Q: The target is 5-formyltetrahydrofolate cyclo-ligase from Gammaproteobacteria.

Target sequence: MTSRSQLRRQLRQARNQLTTAEQESAAHDLLKQLKDQAHAPLAELTPVSKVALYLTNDGEISPHAICQWLWQHNIFTYLPSIHGETLVFAHYHPDSQWQKNQFGIAEPIDTAPLSGDDMDLVLMPLVGFDLKGGRLGMGGGYYDKTFAKRSSRLIGLAHDCQQVDKLPIEDWDVPLDAIATPSLYLDISK

Starting minibinder: GGLPVDVEYDEKKGKVTIDYSKVERGEDRPRIFLLSYLEEAFENMNPEDRKFALQFIDILKNSKSPKEMPKKSEALFKKYPDGQKLLPLPNVQ

The two are predicted to dock like this:
Amino acid sequence: MTSRSQLRRQLRQARNQLTTAEQESAAHDLLKQLKDQAHAPLAELTPVSKVALYLTNDGEISPHAICQWLWQHNIFTYLPSIHGETLVFAHYHPDSQWQKNQFGIAEPIDTAPLSGDDMDLVLMPLVGFDLKGGRLGMGGGYYDKTFAKRSSRLIGLAHDCQQVDKLPIEDWDVPLDAIATPSLYLDISK
Amino acid sequence: GGLPVDVEYDEKKGKVTIDYSKVERGEDRPRIFLLSYLEEAFENMNPEDRKFALQFIDILKNSKSPKEMPKKSEALFKKYPDGQKLLPLPNVQ
């Protein structure tokens, strides 16, 4: 039986096989999925909307094309930071200044980071997903704990190669509103 | 001290295994998460990235307090400027 940890290793390996060109093409196709008229999750945003996203690590699908689109439309964007058992969200924009955190890793400077319930839309990375709404995160449960009681719209982002046949839905998995890849938009919310 | 974890490196298999059995529930969740993240990613790393990961695992395991980590980590990132790309940004900034 393949554990969740072993499956994460396999799927991370698969996405790390993508070339730089494939990653760039995927990022732009992902933006198209979120702008598609039938789904249009980005079209509902206004300049007062607050959007959480992430910077790409470990072959993750990059939201950079989405981030550029949001900035062109004057929409505020945020990056997550660990704060105890949950995430807080630091303002992120082209003029952000950076500091080193306690692990020596660069982060944007924000003296008053926001909570999860301040976010209108959260774009979160997935390691795996299935077509029935099952998903697998990075481990640690930080998004699940942060958004357990939130009304924020949650969209999981993944590469097409991170699709599997079946994943169990766990009680602690926060429900997503959608999963998006370069080639599909799976509406989970009813 | 540090975290009560046991780290085993199998150079032939390119694998790191970490035993968390002595860690109390909820203890130091950010460091435990980073350790488990690196443990899972290790087999996919090239040899230079593995050298970074082993040293960062050592810092995570053996540092007594948050004050101690920035100095050790800063020196490591100077030696491995691309090491930050091996770490999860949503959990560490």
């Amino acid at each position: 039986m393949t554990s969740r940890s072993q499956l994460r290793r396999q799927l991370r390996q698969a996405r790390n096989q993508l070339t730089t060109a494939e990653q760039e093409s995927a990022a732009h196709d992902l933006l198209k999925q979120l702008k598609d008229q039938a789904h249009a999750p980005l079209a509902e945003l206004t300049p007062v909307s607050k959007v959480a996203l992430y910077l790409t690590n470990d072959g993750e699908i990059s939201p950079h094309a989405i981030c550029q689109w949001l900035w062109q439309h004057n929409i505020f964007t945020y990056l997550p930071s660990i704060h105890g058992e949950t995430l807080v969200f630091a303002h992120y924009h082209p003029d952000s200044q950076w500091q080193k955190n306690q692990f020596g890793i660069a982060e944007p400077i924000d003296t008053a980071p926001l909570s999860g319930d301040d976010m209108d839309l959260v774009l979160m990375p997935l390691v795996g997903f299935d077509l029935k709404g099952g998903r697998l995160g990075m481990g640690g449960g930080y998004y699940d704990k942060t958004f357990a009681k939130r009304s924020s719209r949650l969209i999981g982002l993944a590469h097409d190669c991170q699709q599997v046949d079946k994943l169990p839905i766990e009680d602690w998995d926060v429900p997503l509103d959608a999963i998006a890849t370069p080639s599909l938009y799976l509406d989970i919310s009813k | 001290g540090g975290l009560p974890v046991d780290v085993e490196y199998d150079e032939k298999k390119g694998k790191v295994t970490i035993d968390y059995s002595k860690v109390e529930r909820g203890e130091d969740r950010p460091r435990i998460f980073l350790l488990s993240y690196l443990e899972e990613a290790f087999e996919n790393m090239n040899p230079e990235d593995r050298k970074f990961a082993l040293q960062f695992i050592d810092i995570l395991k053996n540092s007594k307090s948050p004050k101690e980590m920035p100095k050790k980590s800063e020196a490591l990132f100077k030696k491995y400027p691309d090491g930050q790309k091996l770490l999860p940004l949503p959990n560490v900034q």

A: All the structures and binding effects discussed here are computed predictions, not laboratory measurements.

Q: The first trial is P90G, in a binder loop where the proline only grazes the target's P80 and S81. What happens?

A: Predicted affinity increases, making this the incumbent, the design that further swaps build on. G90 brushes target N57 and I105. Binder Y37 gains a hydrogen bond to target D58, binder N44 bonds to the backbone of target R9, and binder L89 meets target I82. Glycine's flexibility may let the binder settle more comfortably.

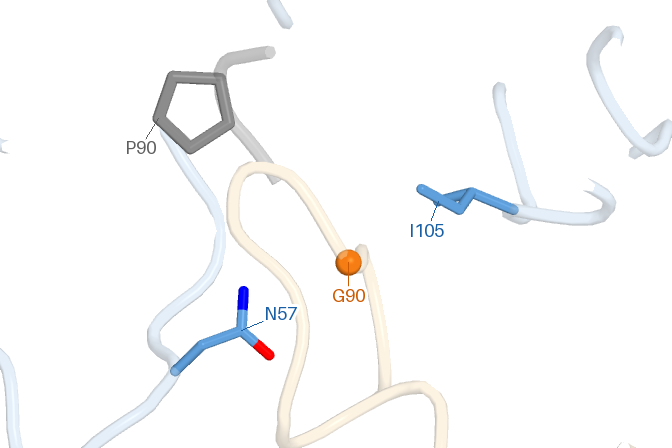
P90G near target N57 and I105, with the old residue gray, the new one orange and the target's residues blue. Throughout, dashed lines are the polar contacts of just the one model drawn; the text follows the consensus of the predictions, so the two can differ.

Q: What about Y37E with S73F? Binder Y37 touches target R12 and bonds to D58, while binder S73 bonds to the backbone of target F103.

A: Predicted affinity decreases sharply, and no reliable binding arrangement emerges. Glutamate might repel D58, or phenylalanine might crowd the serine's site, but the effects can't be separated.

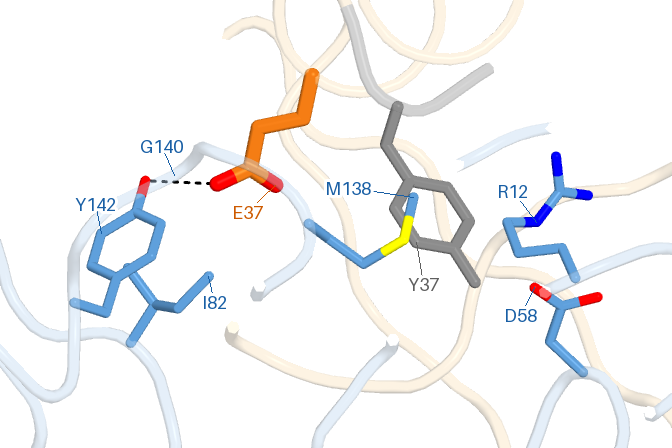
Y37E with target R12, D58 and M138.

Q: And R31V with F56G? Both binder residues sit in helices and only skim target F103.

A: Predicted affinity is far lower, with no convincing docked structure. Such faint contacts don't explain it. Replacing a large helical residue with glycine may undermine the binder's own fold.

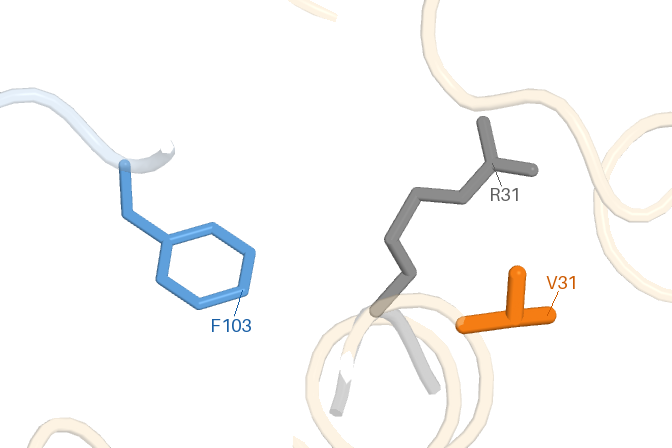
R31V beside target F103.

Q: In the binder's first helix, E40 forms salt bridges with target R8 and R12 and a hydrogen bond with S5. How does E40I fare?

A: Predicted affinity decreases greatly, and the binder can't be placed with confidence. Isoleucine offers neither charge nor side-chain hydrogen bonding, so this lone swap suggests the carboxylate anchors the binder at the arginine patch.

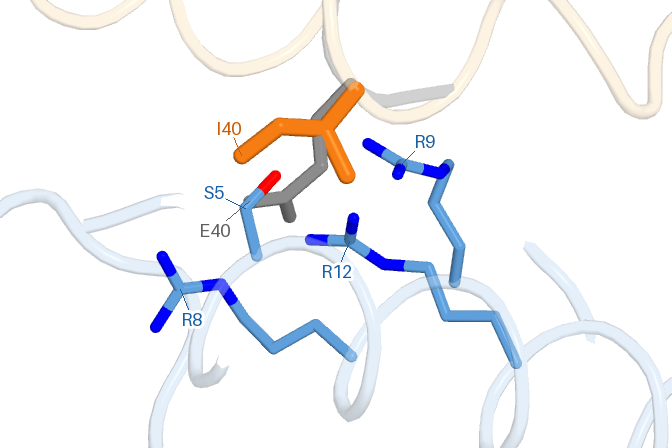
E40I overlaid on the earlier complex, with target S5, R8, R9 and R12.

Q: Next come L34K and Q84M. Binder L34 rests on target F103, and binder Q84 bonds to the backbone of target A106.

A: Predicted affinity is much lower, and the complex is uncertain. Lysine puts charge beside an aromatic ring, and methionine gives up a hydrogen-bonding amide. Either could be responsible.

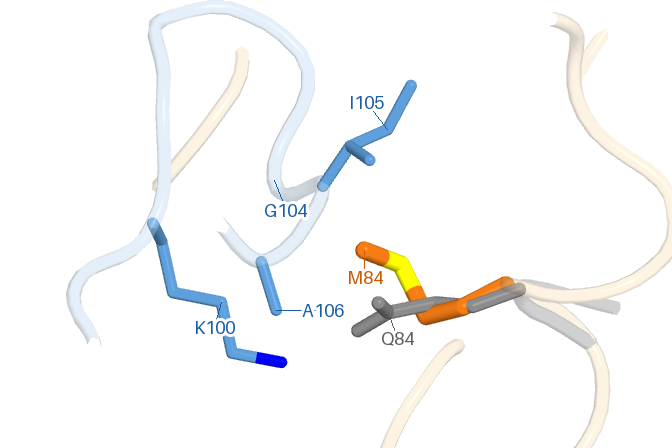
Q84M overlaid on the earlier complex, with target G104, I105 and A106.

Q: What if Q84E changes that same glutamine, alongside F33M? Binder F33 lies against target I82, M138, G139, G140 and Y142.

A: There is a large decrease in predicted affinity, without a dependable model of the complex. A flat ring may suit that glycine-rich surface better than methionine, though the new charge at binder position 84 could also matter.

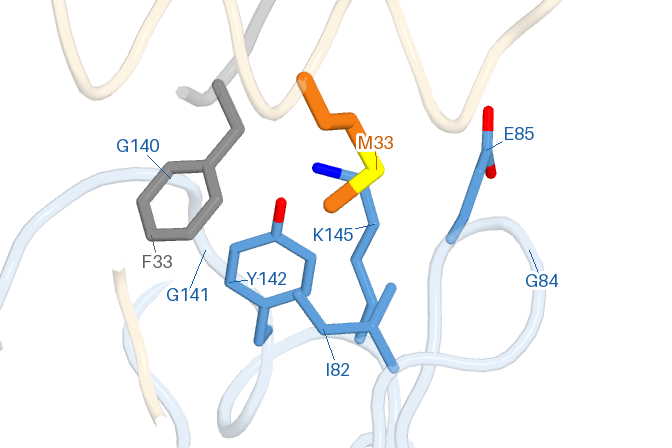
F33M with target I82, G140 and Y142.

Q: How about P66Q with L89F? P66, in the binder's third helix, scarcely reaches target Q102, and L89, in its loop, touches target P80 and I82.

A: Predicted affinity is higher, and both swaps join the incumbent. Q66 lies against target Q102 and F103. F89 keeps the leucine's contacts and adds the target's L87, M138, Y142 and Y143. The ring plausibly fills this hydrophobic pocket better, although neither swap is tested alone.

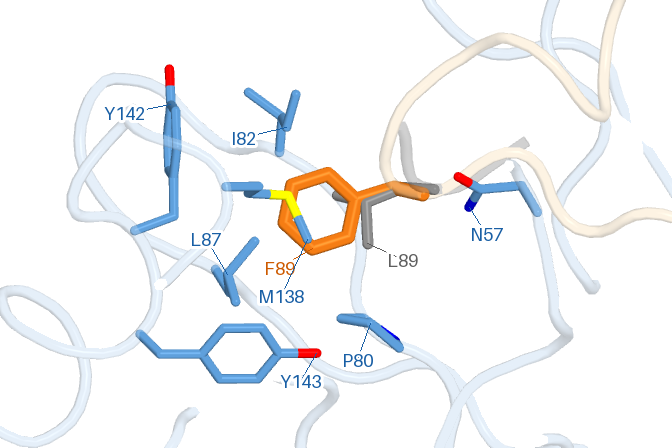
L89F among target P80, I82, L87, M138, Y142 and Y143.

Q: Then F89V changes that pocket residue, while F77Q replaces a binder ring resting on target G104. The result?

A: Predicted affinity decreases. The binder shifts, with Q77 bonding to target K100 and the G104 backbone, and V89 touching target A106 instead of the pocket. Valine is probably too short to fill it, but F77Q may contribute.

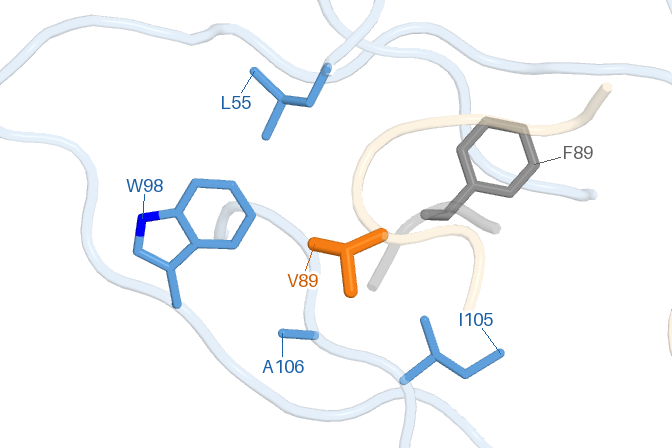
F89V with target L55, W98, I105 and A106.

Q: Binder loop residue N91 contacts target L55 and W98 and bonds to the A106 backbone. What does N91Y do?

A: It lowers predicted affinity. Tyrosine touches the same residues but loses the hydrogen bond, and the binder's bonds to target D58 disappear too. A compact amide seems to fit better than a large ring.

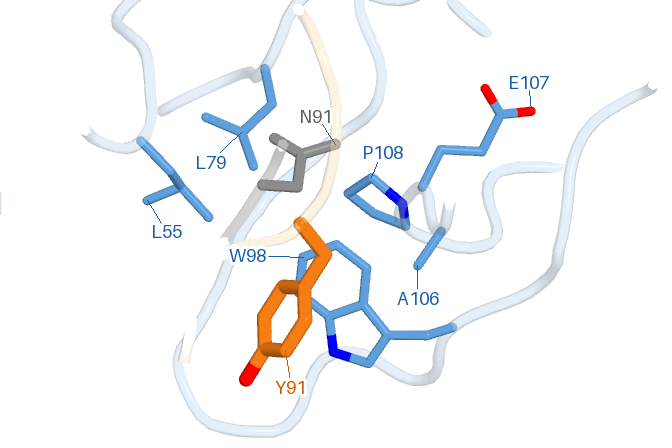
N91Y with target L55, W98 and A106.

Q: What about E40L with P70L? Binder E40 pairs with the target's arginines, and binder P70 leans on target Q102.

A: Predicted affinity is far lower, and no trustworthy placement appears. This echoes E40I, so the lost salt bridges are the likely cause, though P70L isn't cleared.

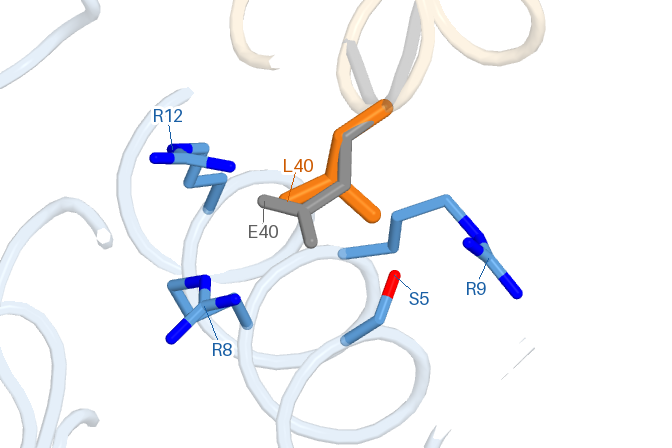
E40L overlaid on the earlier complex, with target S5, R8, R9 and R12.

Q: And Y37K with E40W? Binder Y37 contacts target R12, D58 and M138, one helical turn from the glutamate that bridges to R8 and R12.

A: Predicted affinity decreases steeply, leaving the binding mode unresolved. Removing an acid and adding a base probably both work against this positively charged part of the target.

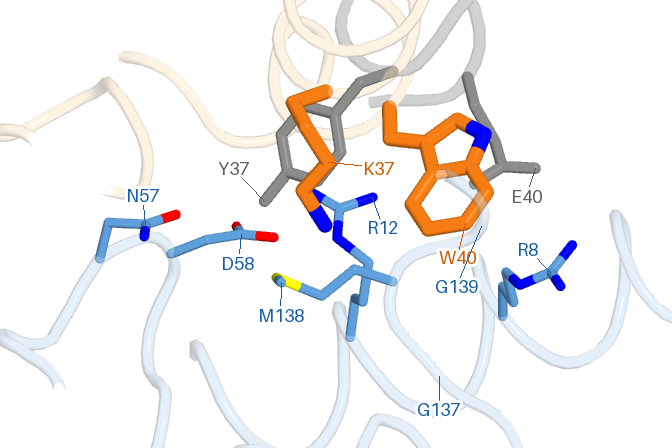
Y37K and E40W with target R8, R12, D58 and M138.

Q: Suppose the binder loop takes L87W and F89W. Its L87 touches target I105 and bonds through its backbone to target N57, while F89 occupies the hydrophobic pocket.

A: Predicted affinity is much lower. W87 preserves the leucine's contacts, but W89 loses the pocket and merely brushes target L55. Tryptophan may be too bulky to enter, though W87 could carry its own cost.

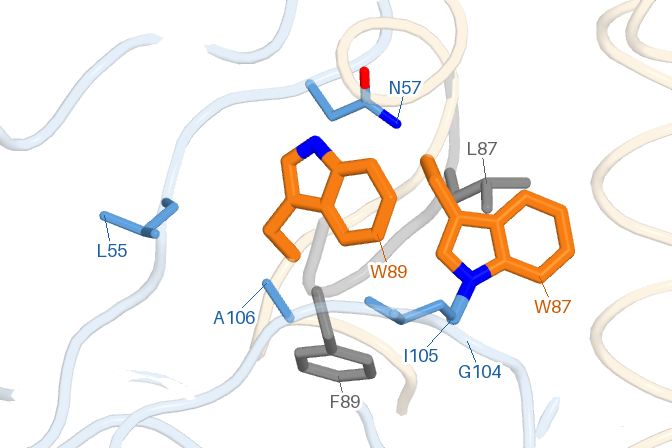
L87W and F89W with target L55, N57 and I105.

Q: What of F89K at that pocket, together with Q93R, where the binder's terminal glutamine rests against target W98?

A: Predicted affinity decreases greatly, and the contacts can't be read reliably. Burying lysine's charge among hydrophobic residues would be costly, which makes F89K the likelier cause without isolating it.

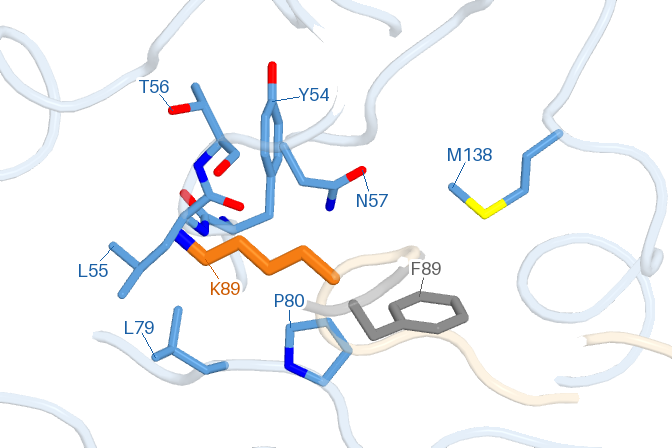
F89K overlaid on the earlier complex, with target L55, P80 and M138.

Q: Now E40K reverses the charge facing target R8 and R12, and Q66E alters the binder's contact with target Q102 and F103. How does that go?

A: Predicted affinity is far lower. K40 hardly reaches R12, with the salt bridges and the bond to target S5 gone, while E66 keeps Q102 but loses F103. Losing the carboxylate fits every swap at binder position 40, and repulsion may add to it here.

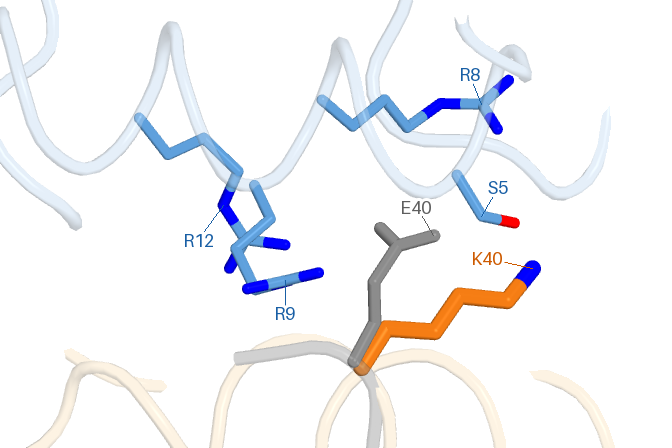
E40K with target S5, R8, R9 and R12.

Q: And N46S with M69L? Binder N46, in a loop, has no lasting target contact, while binder M69, in the third helix, sits against target F103.

A: Predicted affinity increases, and the incumbent takes both swaps. S46 still has no consistent contact, and L69 still meets F103. Binder F77 now reaches F103 too, and the backbone of binder K85 bonds to target N57 instead of D58, though binder Y37 and N44 lose hydrogen bonds. Leucine may improve the fit around F103, but neither swap can be credited alone.

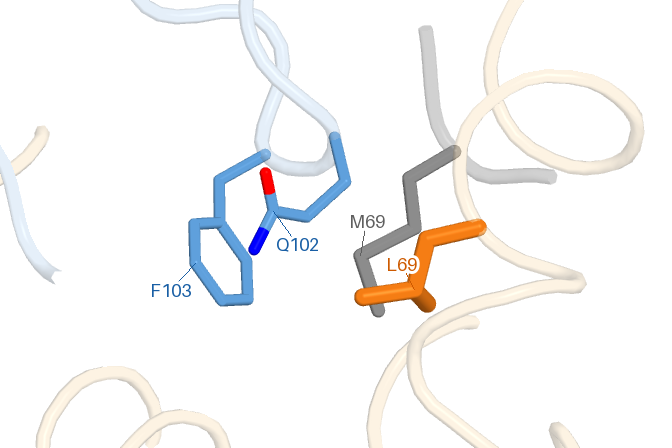
M69L beside target Q102 and F103.

Q: E74, in the same binder helix, makes no persistent contact with the target. Does E74D matter?

A: Predicted affinity is lower. D74 gains a salt bridge with target K100, but binder F77 loses target F103 and binder K85 loses target N57. Aspartate is less favorable in helices and may disturb the surrounding fit.

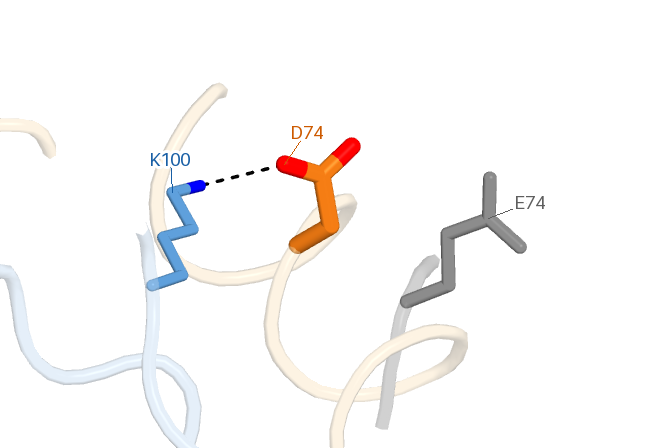
E74D beside target K100.

Q: What about L87Y alone, replacing the binder leucine that contacts target I105 and N57?

A: Predicted affinity decreases sharply. Tyrosine keeps those contacts, touches target F103 and hydrogen-bonds to target N101 and E107. However, binder Q66 and F77 both lose F103, so the larger ring may disrupt more than it adds. That would also fit the trial containing L87W.

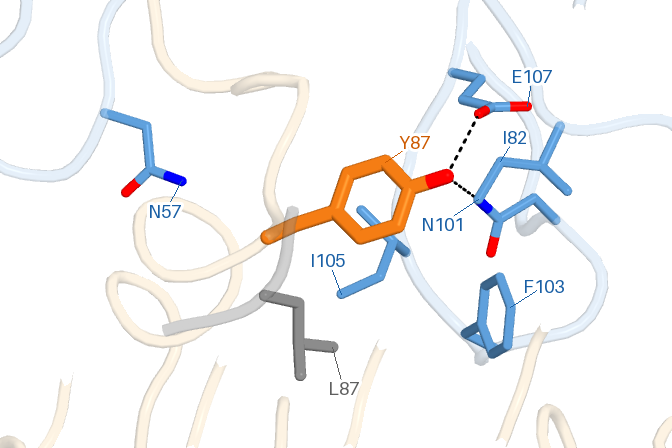
L87Y with target N57, N101, F103, I105 and E107.

Q: Which design comes out best overall?

A: The incumbent carrying N46S, P66Q, M69L, L89F and P90G. Its predicted affinity is far higher than the starting design's, and its interface is modelled with confidence.

Final sequence: GGLPVDVEYDEKKGKVTIDYSKVERGEDRPRIFLLSYLEEAFENMSPEDRKFALQFIDILKNSKSQKELPKKSEALFKKYPDGQKLLPFGNVQ

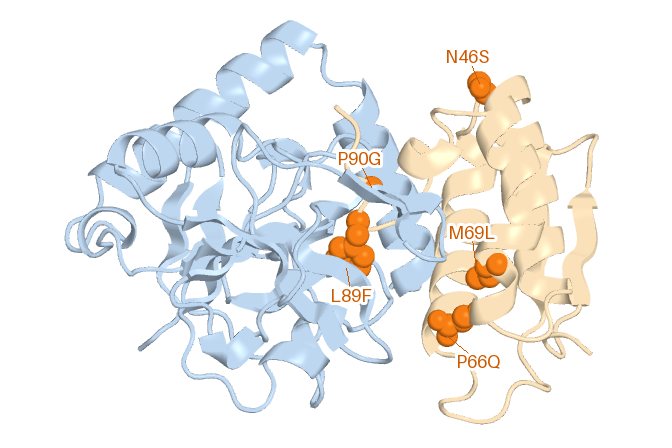
The final complex, with the target pale blue, the binder pale orange and the changed side chains as orange spheres.

Q: What does this target want from a binder?

A: The predictions favor glutamate at binder position 40, facing target R8 and R12. In the binder's C-terminal loop, they favor leucine at 87 against target I105, flexible glycine at 90, and asparagine at 91 bonding to the backbone of target A106. Single swaps support each of these.

Paired swaps point less directly to phenylalanine at binder position 89, in the pocket around target I82 and Y142, over smaller, bulkier or charged side chains. They are also consistent with keeping binder F33 and Y37 aromatic, and with surrounding target F103 with the binder's hydrophobic L34, L69 and F77.

The predictions disfavor hydrophobic or positive residues at binder position 40 and large rings at 87 or 91. They also caution against gaining polar contacts at the expense of existing packing: E74D and L87Y each do so, and both lower predicted affinity.